Engineer: The binder covers a patch of bacterial 5-hydroxyisourate hydrolase where strands and loops expose several hydrophobic side chains beside polar groups. It is a 78-residue minibinder.

The target sequence is: MGLSTHILDLVTGMPAKGVKVSLSIDGEPAGESVTNDDGRCTDLLGARPLKAGVYRLVFHAGDYLGRSDEPPFFDVIPIDFTVTDTERHYHVPLLLSPFGYSTYRGS

The starting binder is: GEEEIIKLAKERAKNLKDVLGDDPDKEIVKEQYKLLLKYLKKYVKKKEPGLVGKFNRQLAKEMNKEFKDLDIDPDEYQ

Predicted complex (target, then binder):
């Protein structure tokens, strides 16, 4: 409910299935998951309420990108963000290309 | 064929909408559209070179359908 992520592979225009994603909060491990067929992780935070703090999502993009003929440029992509308002939802997507990515705070 | 190109455009615009969520910044949408178009044109050119123009117009159409007030002109992104 409070934290979601979604990965789109911009080369194919398809969700990126099978990408390992881990979460830590203020440097402490908080969850791990693998993206589903829709490119989403369903249970990184589980039933836990959002706490204010510094969150880190780590996308294991290299294993995903290495499924092509060429070795991947990216290995892991860490994204740190601050949660202050614990009553809102935070959507942190990854738009992934072989040599670039974008993220932002979605809705 | 043409039916396949239309399906492709619809699906890929929907996928971008789904990842960007509700009411994204239009400039972010346009930047991601440019990248998506670049890769998909390459794919379409390989499989159906005569349909690249139709694909460009169809993708812009589907993007404008998925995102409120976006107004992509495909001629600007050739």
């Amino acid at each position: 409910m409070g934290l979601s992520t979604h990965i789109l592979d911009l080369v194919t225009g398809m969700p990126a299935k099978g990408v390992k994603v881990s979460l830590s909060i203020d440097g402490e491990p908080a969850g791990e998951s693998v993206t589903n067929d829709d490119g989403r992780c369903t249970d990184l935070l589980g039933a836990r309420p959002l706490k204010a703090g510094v969150y880190r999502l780590v996308f294991h993009a290299g294993d995903y990108l290495g499924r092509s003929d060429e070795p991947p440029f990216f290995d892991v992509i860490p994204i740190d963000f601050t949660v202050t308002d614990t009553e809102r939802h935070y959507h942190v997507p990854l738009l992934l290309s072989p040599f670039g990515y974008s993220t932002y705070r979605g809705s | 064929g043409e039916e396949e190109i239309i399906k492709l455009a619809k699906e890929r615009a929907k996928n971008l909408k789904d990842v960007l969520g509700d009411d994204p910044d239009k400039e972010i949408v346009k930047e991601q559209y440019k990248l998506l178009l670049k890769y998909l044109k390459k794919y379409v050119k390989k499989k159906e070179p005569g349909l690249v123009g139709k694909f460009n117009r169809q993708l812009a159409k589907e993007m404008n359908k998925e995102f409120k007030d976006l107004d992509i002109d495909p001629d600007e992104y050739q």

How do they meet?

Analyst: The binder's first helix lies along target His6, Leu8, Gly13 and Leu95, and its second covers Leu10, Val11 and Tyr104. The structures and every gain or loss in binding are computed, with no measurement to confirm them. Each mutant is made from the best design so far and replaces it only by ranking better.

Engineer: Take Leu16 to Trp with Tyr39 to Glu. Binder Leu16 rests on target Leu8, and Tyr39 on target Leu10 and Val11.

Analyst: The mutant scores far below the start and has no reliable binding pose. Tryptophan may crowd Leu8, or glutamate may put a charge against hydrophobic side chains; the two effects cannot be separated.

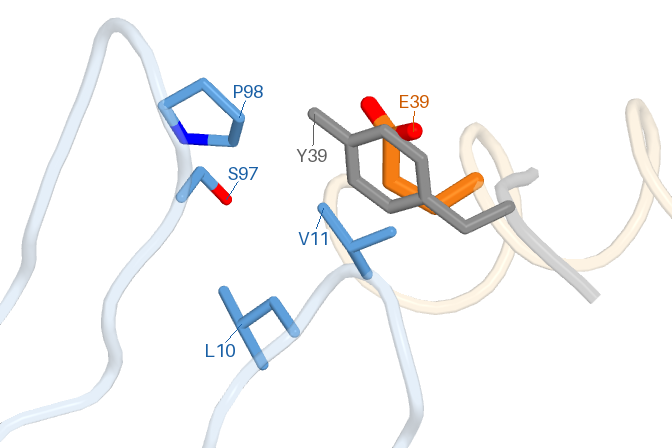
Tyr39 to Glu near target Leu10 and Val11, with the old side chain gray, the new one orange and target residues blue. These views use one predicted model apiece and draw its polar contacts as dashes; the discussion ignores those that don't recur across predictions.

Engineer: What about Leu20 to Ala with Gly21 to Gln? Leu20 packs against target Leu95 and Tyr104, with a backbone hydrogen bond to the latter. Gly21 grazes target Ser107.

Analyst: It is predicted to bind much worse. Ala20 only brushes target His91 and Tyr104, and although Gln21 meets His91, hydrogen bonds to target Ser107 and Ser102 disappear. Alanine is probably too short to cover Leu95.

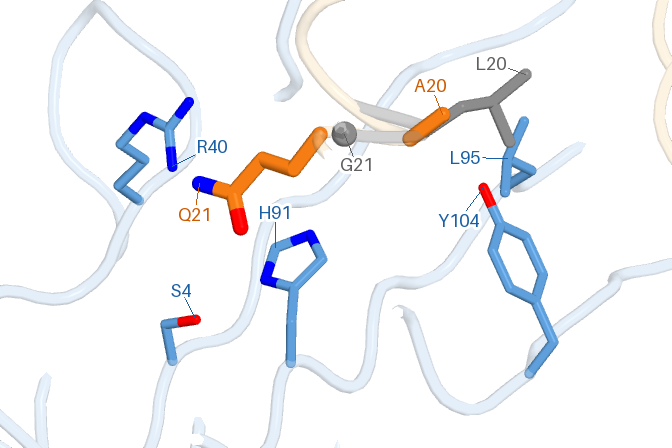
Leu20 to Ala and Gly21 to Gln, with target His91, Leu95 and Tyr104.

Engineer: And Val19 to His with Ile28 to Val? Val19 sits among target His6, Leu8 and Leu95, its backbone bonded to His91. Ile28 leans on target Tyr104.

Analyst: This pair ranks far worse. His19 reaches more of the target and hydrogen-bonds to His6, and Val28 still meets Tyr104. New contacts form elsewhere too, but binder Arg12, Leu16 and Leu20 lose their packing on Met14, Leu8 and Leu95, respectively. The larger ring may shift the helix off that surface.

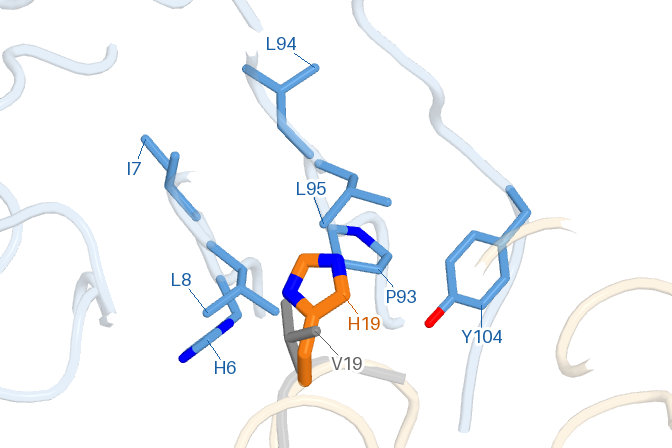
Val19 to His among target His6, Leu8, Pro93 and Leu95.

Engineer: Consider Asn15 to Asp with Leu35 to Arg. Asn15 hydrogen-bonds to the backbone of target Gly13, and Leu35 lies against target Leu10.

Analyst: The mutant comes out far behind in the prediction, with no dependable placement. Aspartate lacks asparagine's hydrogen-bond donor, and arginine brings charge to a hydrophobic contact. Either could be responsible.

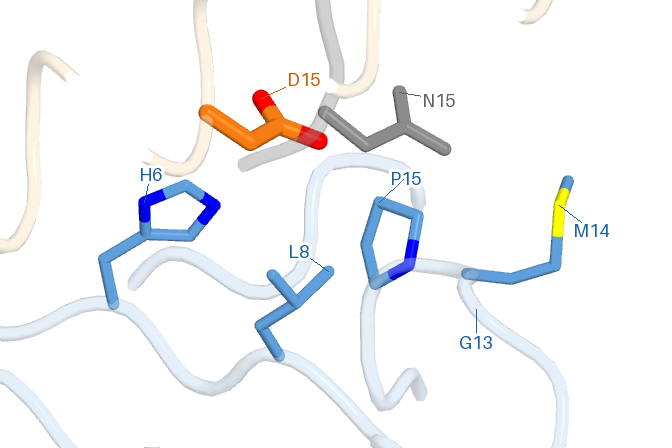
Asn15 to Asp beside target Gly13, Met14 and Pro15.

Engineer: How does Ile28 to Glu with Tyr39 to Leu fare? The originals touch target Tyr104 and the Leu10 and Val11 pair, respectively.

Analyst: It scores far below the start, and its pose is uncertain. Glutamate seems a poor partner for the face of Tyr104. Leucine keeps position 39 hydrophobic, and its share of the loss is unknown.

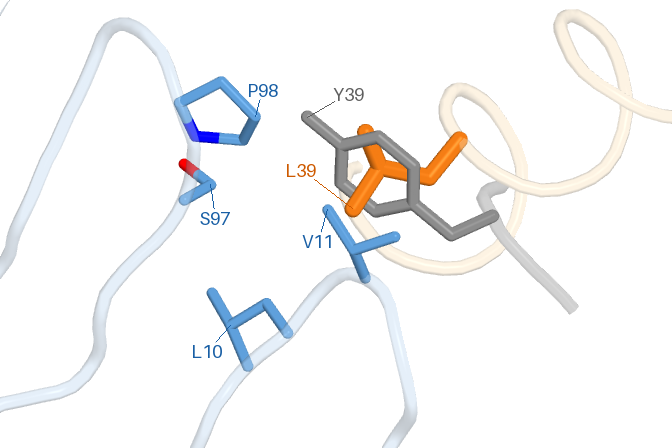
Tyr39 to Leu near target Leu10 and Val11.

Engineer: Take Glu11 to Arg with Asp23 to Glu. Glu11 just grazes target Met14, and Asp23 has no lasting target contact.

Analyst: The mutant ranks worse. Arg11 still grazes Met14 and Glu23 stays clear of the target, so the contacts do not explain the drop.

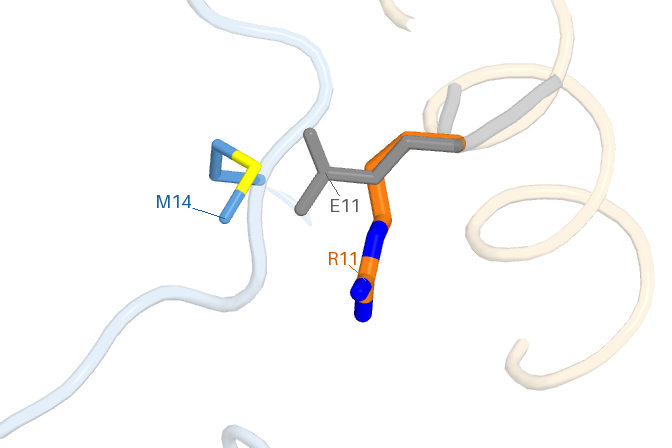
Glu11 to Arg near target Met14.

Engineer: What of Glu11 to Val with Leu16 to Lys? That changes the light touch on target Met14 and the packing on target Leu8.

Analyst: The combination is predicted to be very damaging, and no trustworthy pose emerges. Lysine is the likelier cause, since covering Leu8 could mean partly burying its charge.

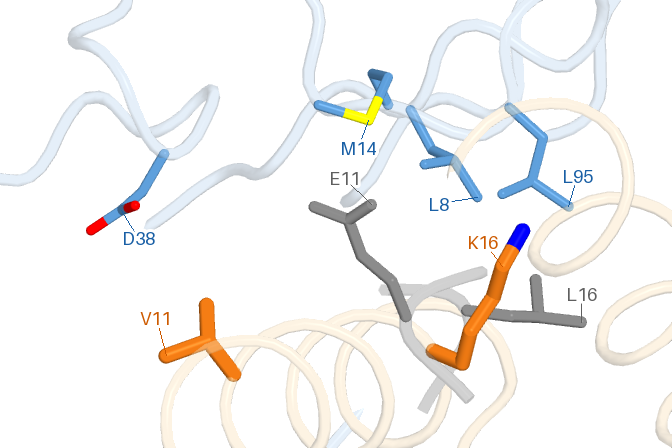
Leu16 to Lys and Glu11 to Val, with target Leu8, Met14 and Leu95.

Engineer: Suppose Glu11 to Lys accompanies Ile28 to Glu, altering the residues next to target Met14 and Tyr104.

Analyst: That scores far below the start. Lys11 makes no consistent contact, and Glu28 leaves Tyr104, merely brushing target Ser102. Both mutants carrying Glu28 fall steeply, which suggests that Tyr104 prefers a nonpolar neighbor.

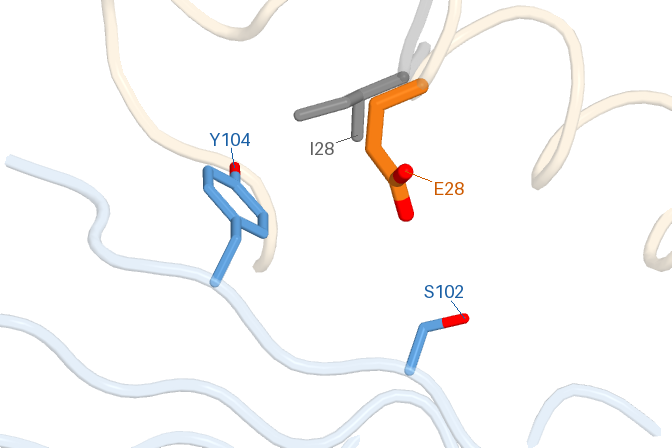
Ile28 to Glu near target Ser102 and Tyr104.

Engineer: And Asp18 to Gln with Leu20 to His? Asp18 has a backbone hydrogen bond with target His6, while Leu20 covers target Leu95 and Tyr104.

Analyst: It is predicted to bind far worse, without a credible pose. Glutamine could in principle keep a backbone bond, so suspicion falls more on the polar histidine replacing leucine against Leu95.

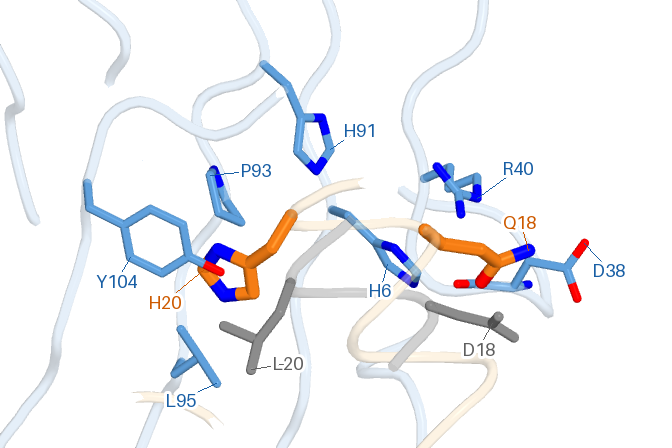
Leu20 to His and Asp18 to Gln, overlaid on the earlier design's pose, with target His6, Leu95 and Tyr104.

Engineer: Consider Tyr39 to Val with Gly50 to Tyr. Tyr39 covers target Leu10 and Val11, and Gly50 sits in a loop with no regular target contact.

Analyst: The mutant ranks much worse and cannot be placed with confidence. Valine is a poor helix former, and replacing a loop glycine could strain the binder's fold, but neither explanation is isolated.

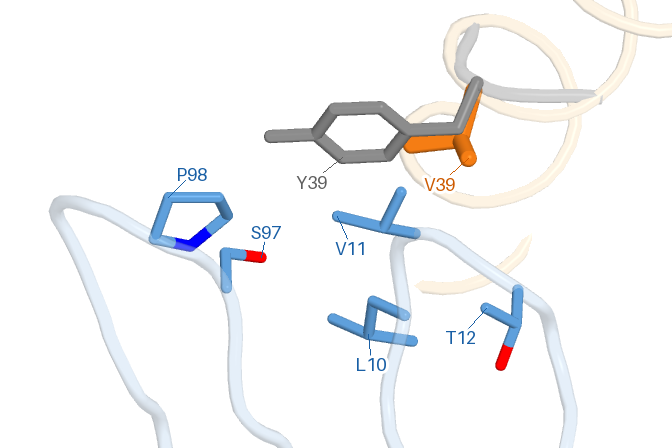
Tyr39 to Val, overlaid on the earlier design's pose, near target Leu10, Val11 and Thr12.

Engineer: How about Pro24 to Ala with Tyr39 to Asn? Pro24 is a loop residue without a steady contact, and Tyr39 again lies on target Leu10 and Val11.

Analyst: This comes out ahead in the prediction and becomes the best design so far, carrying both mutations forward. Asn39 keeps the packing on Val11 and hydrogen-bonds to the backbone of Leu10. Its amide can donate a bond, which the glutamate, leucine and valine side chains cannot. Ala24 stays off the target, though it could contribute by loosening the loop.

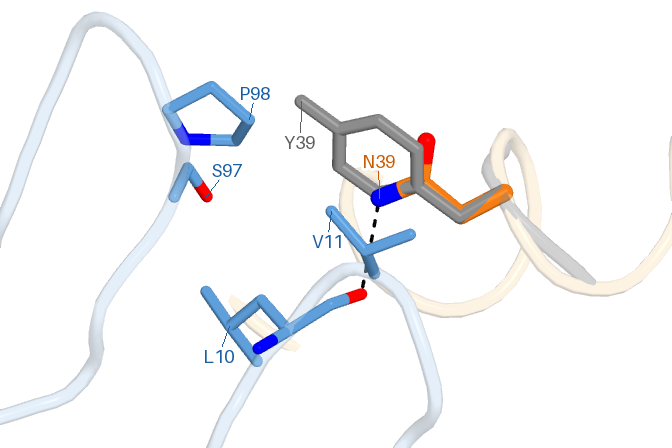
Tyr39 to Asn beside target Leu10 and Val11.

Engineer: From there, take Arg12 to Asn with Asp23 to His. Arg12 bonds to the backbone of target Thr12 and lies along Gly13 and Met14. Asp23 now rests on target Ser107.

Analyst: The mutant scores far below the best design so far and has no convincing pose. Asparagine is probably too short to reproduce arginine's bond and packing, although His23 may also matter.

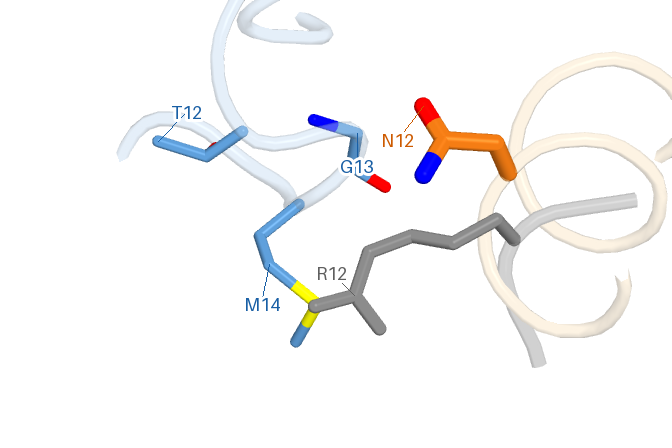
Arg12 to Asn near target Thr12, Gly13 and Met14.

Engineer: What about Asp18 to Trp with Asp23 to Asn? The first aspartate bonds through its backbone to target His6, and the second touches target Ser107.

Analyst: The pair is predicted to be highly damaging. Trp18 keeps the bond and adds packing on target His6 and Asp38. Asn23 gains a backbone bond to Ser107 as binder Asp22 loses one. These contacts leave so large a drop unexplained.

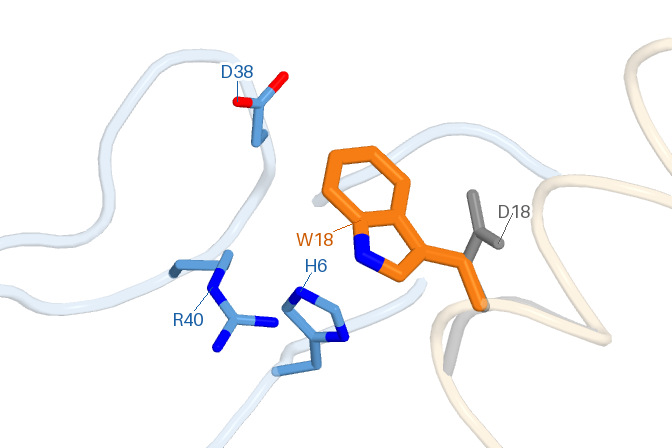
Asp18 to Trp with target His6, Asp38 and Arg40.

Engineer: And Ile28 to Phe with Tyr43 to Ile? Ile28 packs against target Tyr104, while Tyr43 has no persistent contact.

Analyst: It ranks better, so both mutations join Ala24 and Asn39 in the best design so far. Phe28 spans target Leu95, Ser102 and Tyr104, and Ile43 just brushes target Val11. Binder Ala24 now meets Tyr104, while Asp22 loses its bond to Ser107. The broad ring plausibly fills the space better than isoleucine, though the gain belongs to the pair.

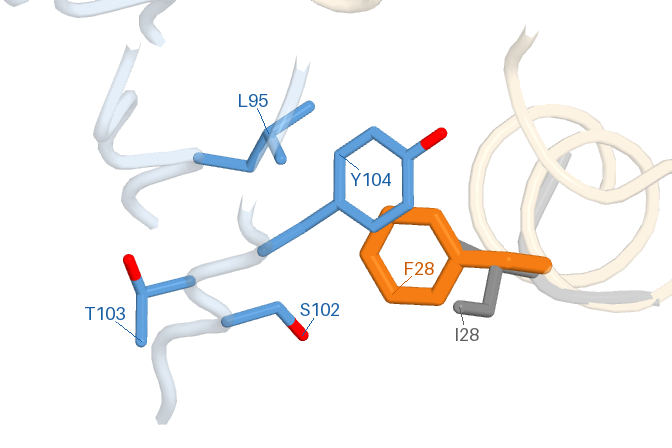
Ile28 to Phe among target Leu95, Ser102 and Tyr104.

Engineer: Consider Leu16 to Ile with Leu36 to Ile. Leu16 packs against target Leu8, and Leu36 lightly touches target Leu10 and Gly13.

Analyst: This is predicted to bind much worse. Ile16 scarcely reaches Leu8, and while Ile36 settles on Leu10, binder Leu35 comes off it. Shape seems to matter here: isoleucine matches leucine in size but branches nearer the backbone.

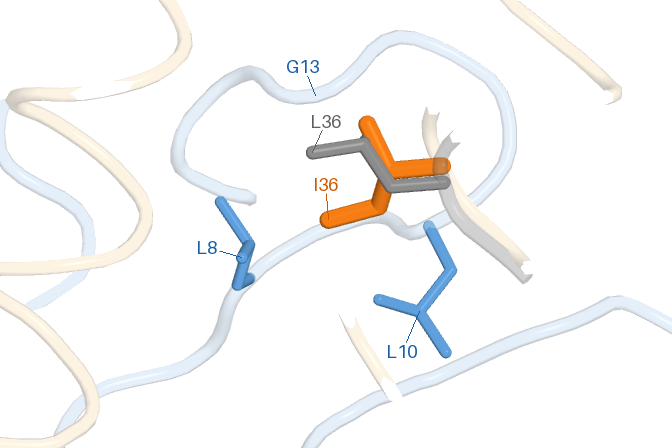
Leu36 to Ile near target Leu8, Leu10 and Gly13.

Engineer: What of Phe28 to Ile with Ile43 to Glu? Phe28 covers target Leu95, Ser102 and Tyr104, and Ile43 grazes target Val11.

Analyst: It scores below the best design so far. Ile28 makes only glancing contact with Tyr104, and Glu43 has no steady partner. Binder Ala24 also leaves Tyr104, and Val19 loses its backbone bond to target His91. That supports a role for the ring, although position 43 changes too.

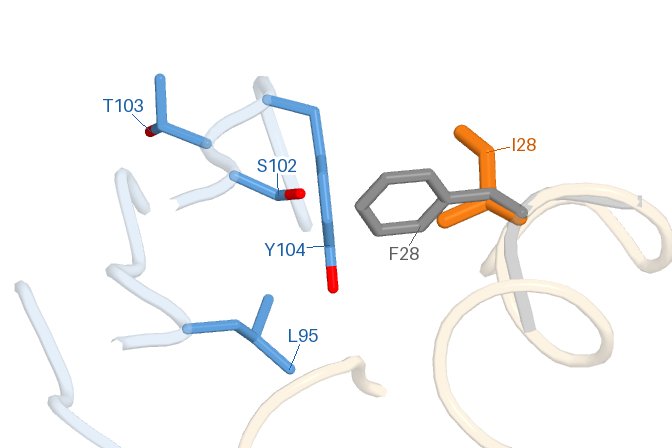
Phe28 to Ile with target Leu95, Ser102 and Tyr104.

Engineer: Take Leu16 to Phe with Leu20 to Lys. Here these leucines rest on target Leu8 and Leu95, respectively.

Analyst: The mutant falls far behind in the prediction. Phe16 still meets Leu8, but Lys20 trades Leu95 for Tyr104. The bond from Val19 to target His91 and the packing of Ala24 on Tyr104 vanish as well. As with alanine and histidine at position 20, poorer hydrophobic cover for Leu95 is a plausible cause.

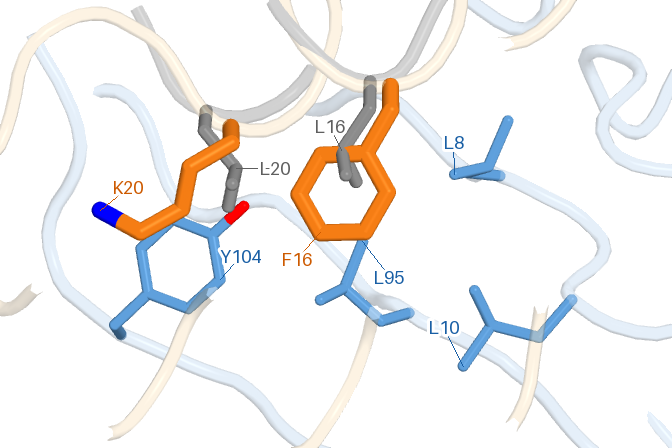
Leu16 to Phe and Leu20 to Lys, with target Leu8, Leu95 and Tyr104.

Engineer: How does Asn15 to Asp do with Leu16 to Val? They alter the bond to target Gly13 and the packing on target Leu8.

Analyst: It ranks far worse, with no reliable pose. Aspartate again removes a likely donor to the Gly13 backbone, and valine may fall short of Leu8.

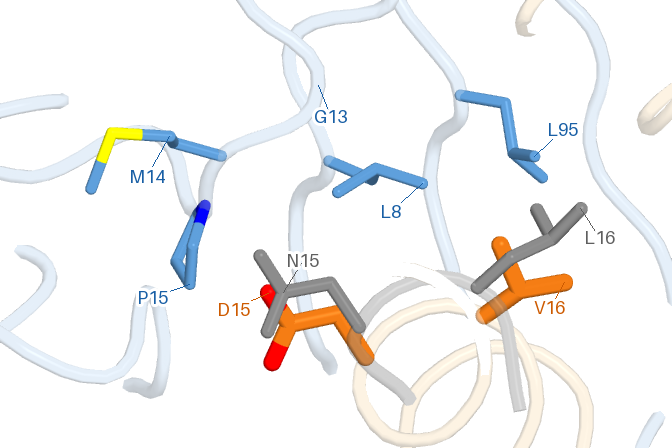
Asn15 to Asp and Leu16 to Val, with target Leu8, Gly13 and Met14.

Engineer: And Ala24 to Leu with Phe28 to Leu? Both originals touch target Tyr104, and Phe28 also reaches Leu95 and Ser102.

Analyst: That is predicted to bind worse. Both leucines pack against Tyr104, and binder Gln32 gains a hydrogen bond to Ser102, but position 28 no longer reaches Leu95 or Ser102. Leucine apparently cannot match the ring's span.

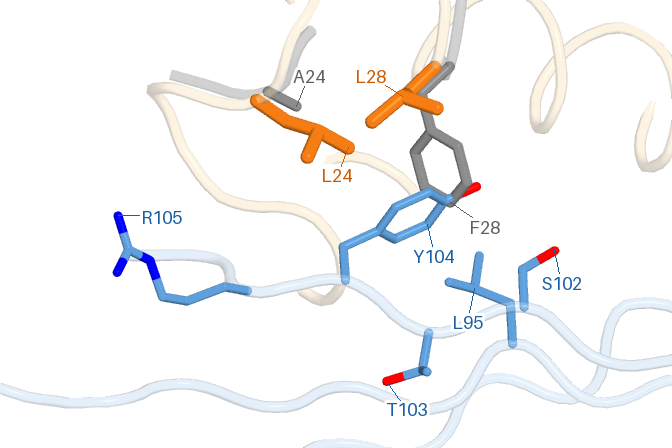
Phe28 to Leu and Ala24 to Leu, with target Leu95, Ser102 and Tyr104.

Engineer: Which design is best overall?

Analyst: The one with Pro24 to Ala, Ile28 to Phe, Tyr39 to Asn and Tyr43 to Ile. It ranks better than the start, and its interface is predicted with confidence.

Its sequence is: GEEEIIKLAKERAKNLKDVLGDDADKEFVKEQYKLLLKNLKKIVKKKEPGLVGKFNRQLAKEMNKEFKDLDIDPDEYQ

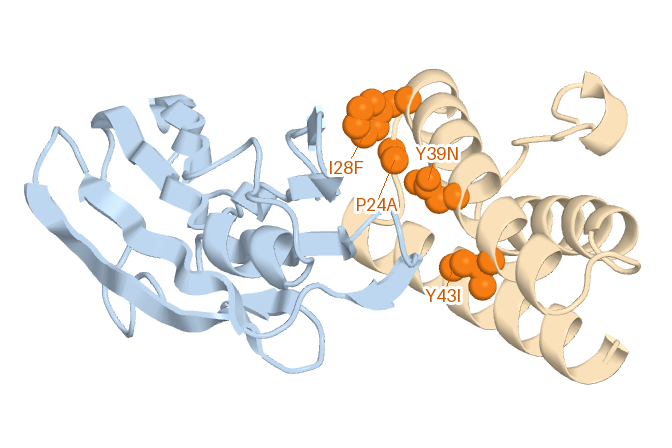
The final complex, with the target pale blue, the binder pale orange and side chains that differ from the start as orange spheres.

Engineer: So what does this target want from a binder?

Analyst: The predictions favor closely fitted hydrophobic side chains in the middle. Binder Leu16 and Val19 cover target Leu8; Val19, Leu20 and Gln32 meet Leu95; and Leu35 covers Leu10. An aromatic ring at position 28 is favored for bridging target Leu95, Ser102 and Tyr104.

Around that core, they favor polar side chains that reach the target's backbone: a long arginine at 12 for Thr12, and asparagines at 15 and 39 for Gly13 and Leu10. The binder's own backbone adds bonds from Val19 to His91 and from Asp23 and Asp25 to Tyr104.

Since the mutations come in pairs, each preference is an inference. Still, the predictions argue against charge at positions 16, 20, 28 and 35, against reshaping Leu16 or shortening Leu20, and against removing the hydrogen-bond donor at 15. They also discourage adding bulk at 18 or 19 merely for more contact, because mutants that do so touch more of the target and still rank far worse.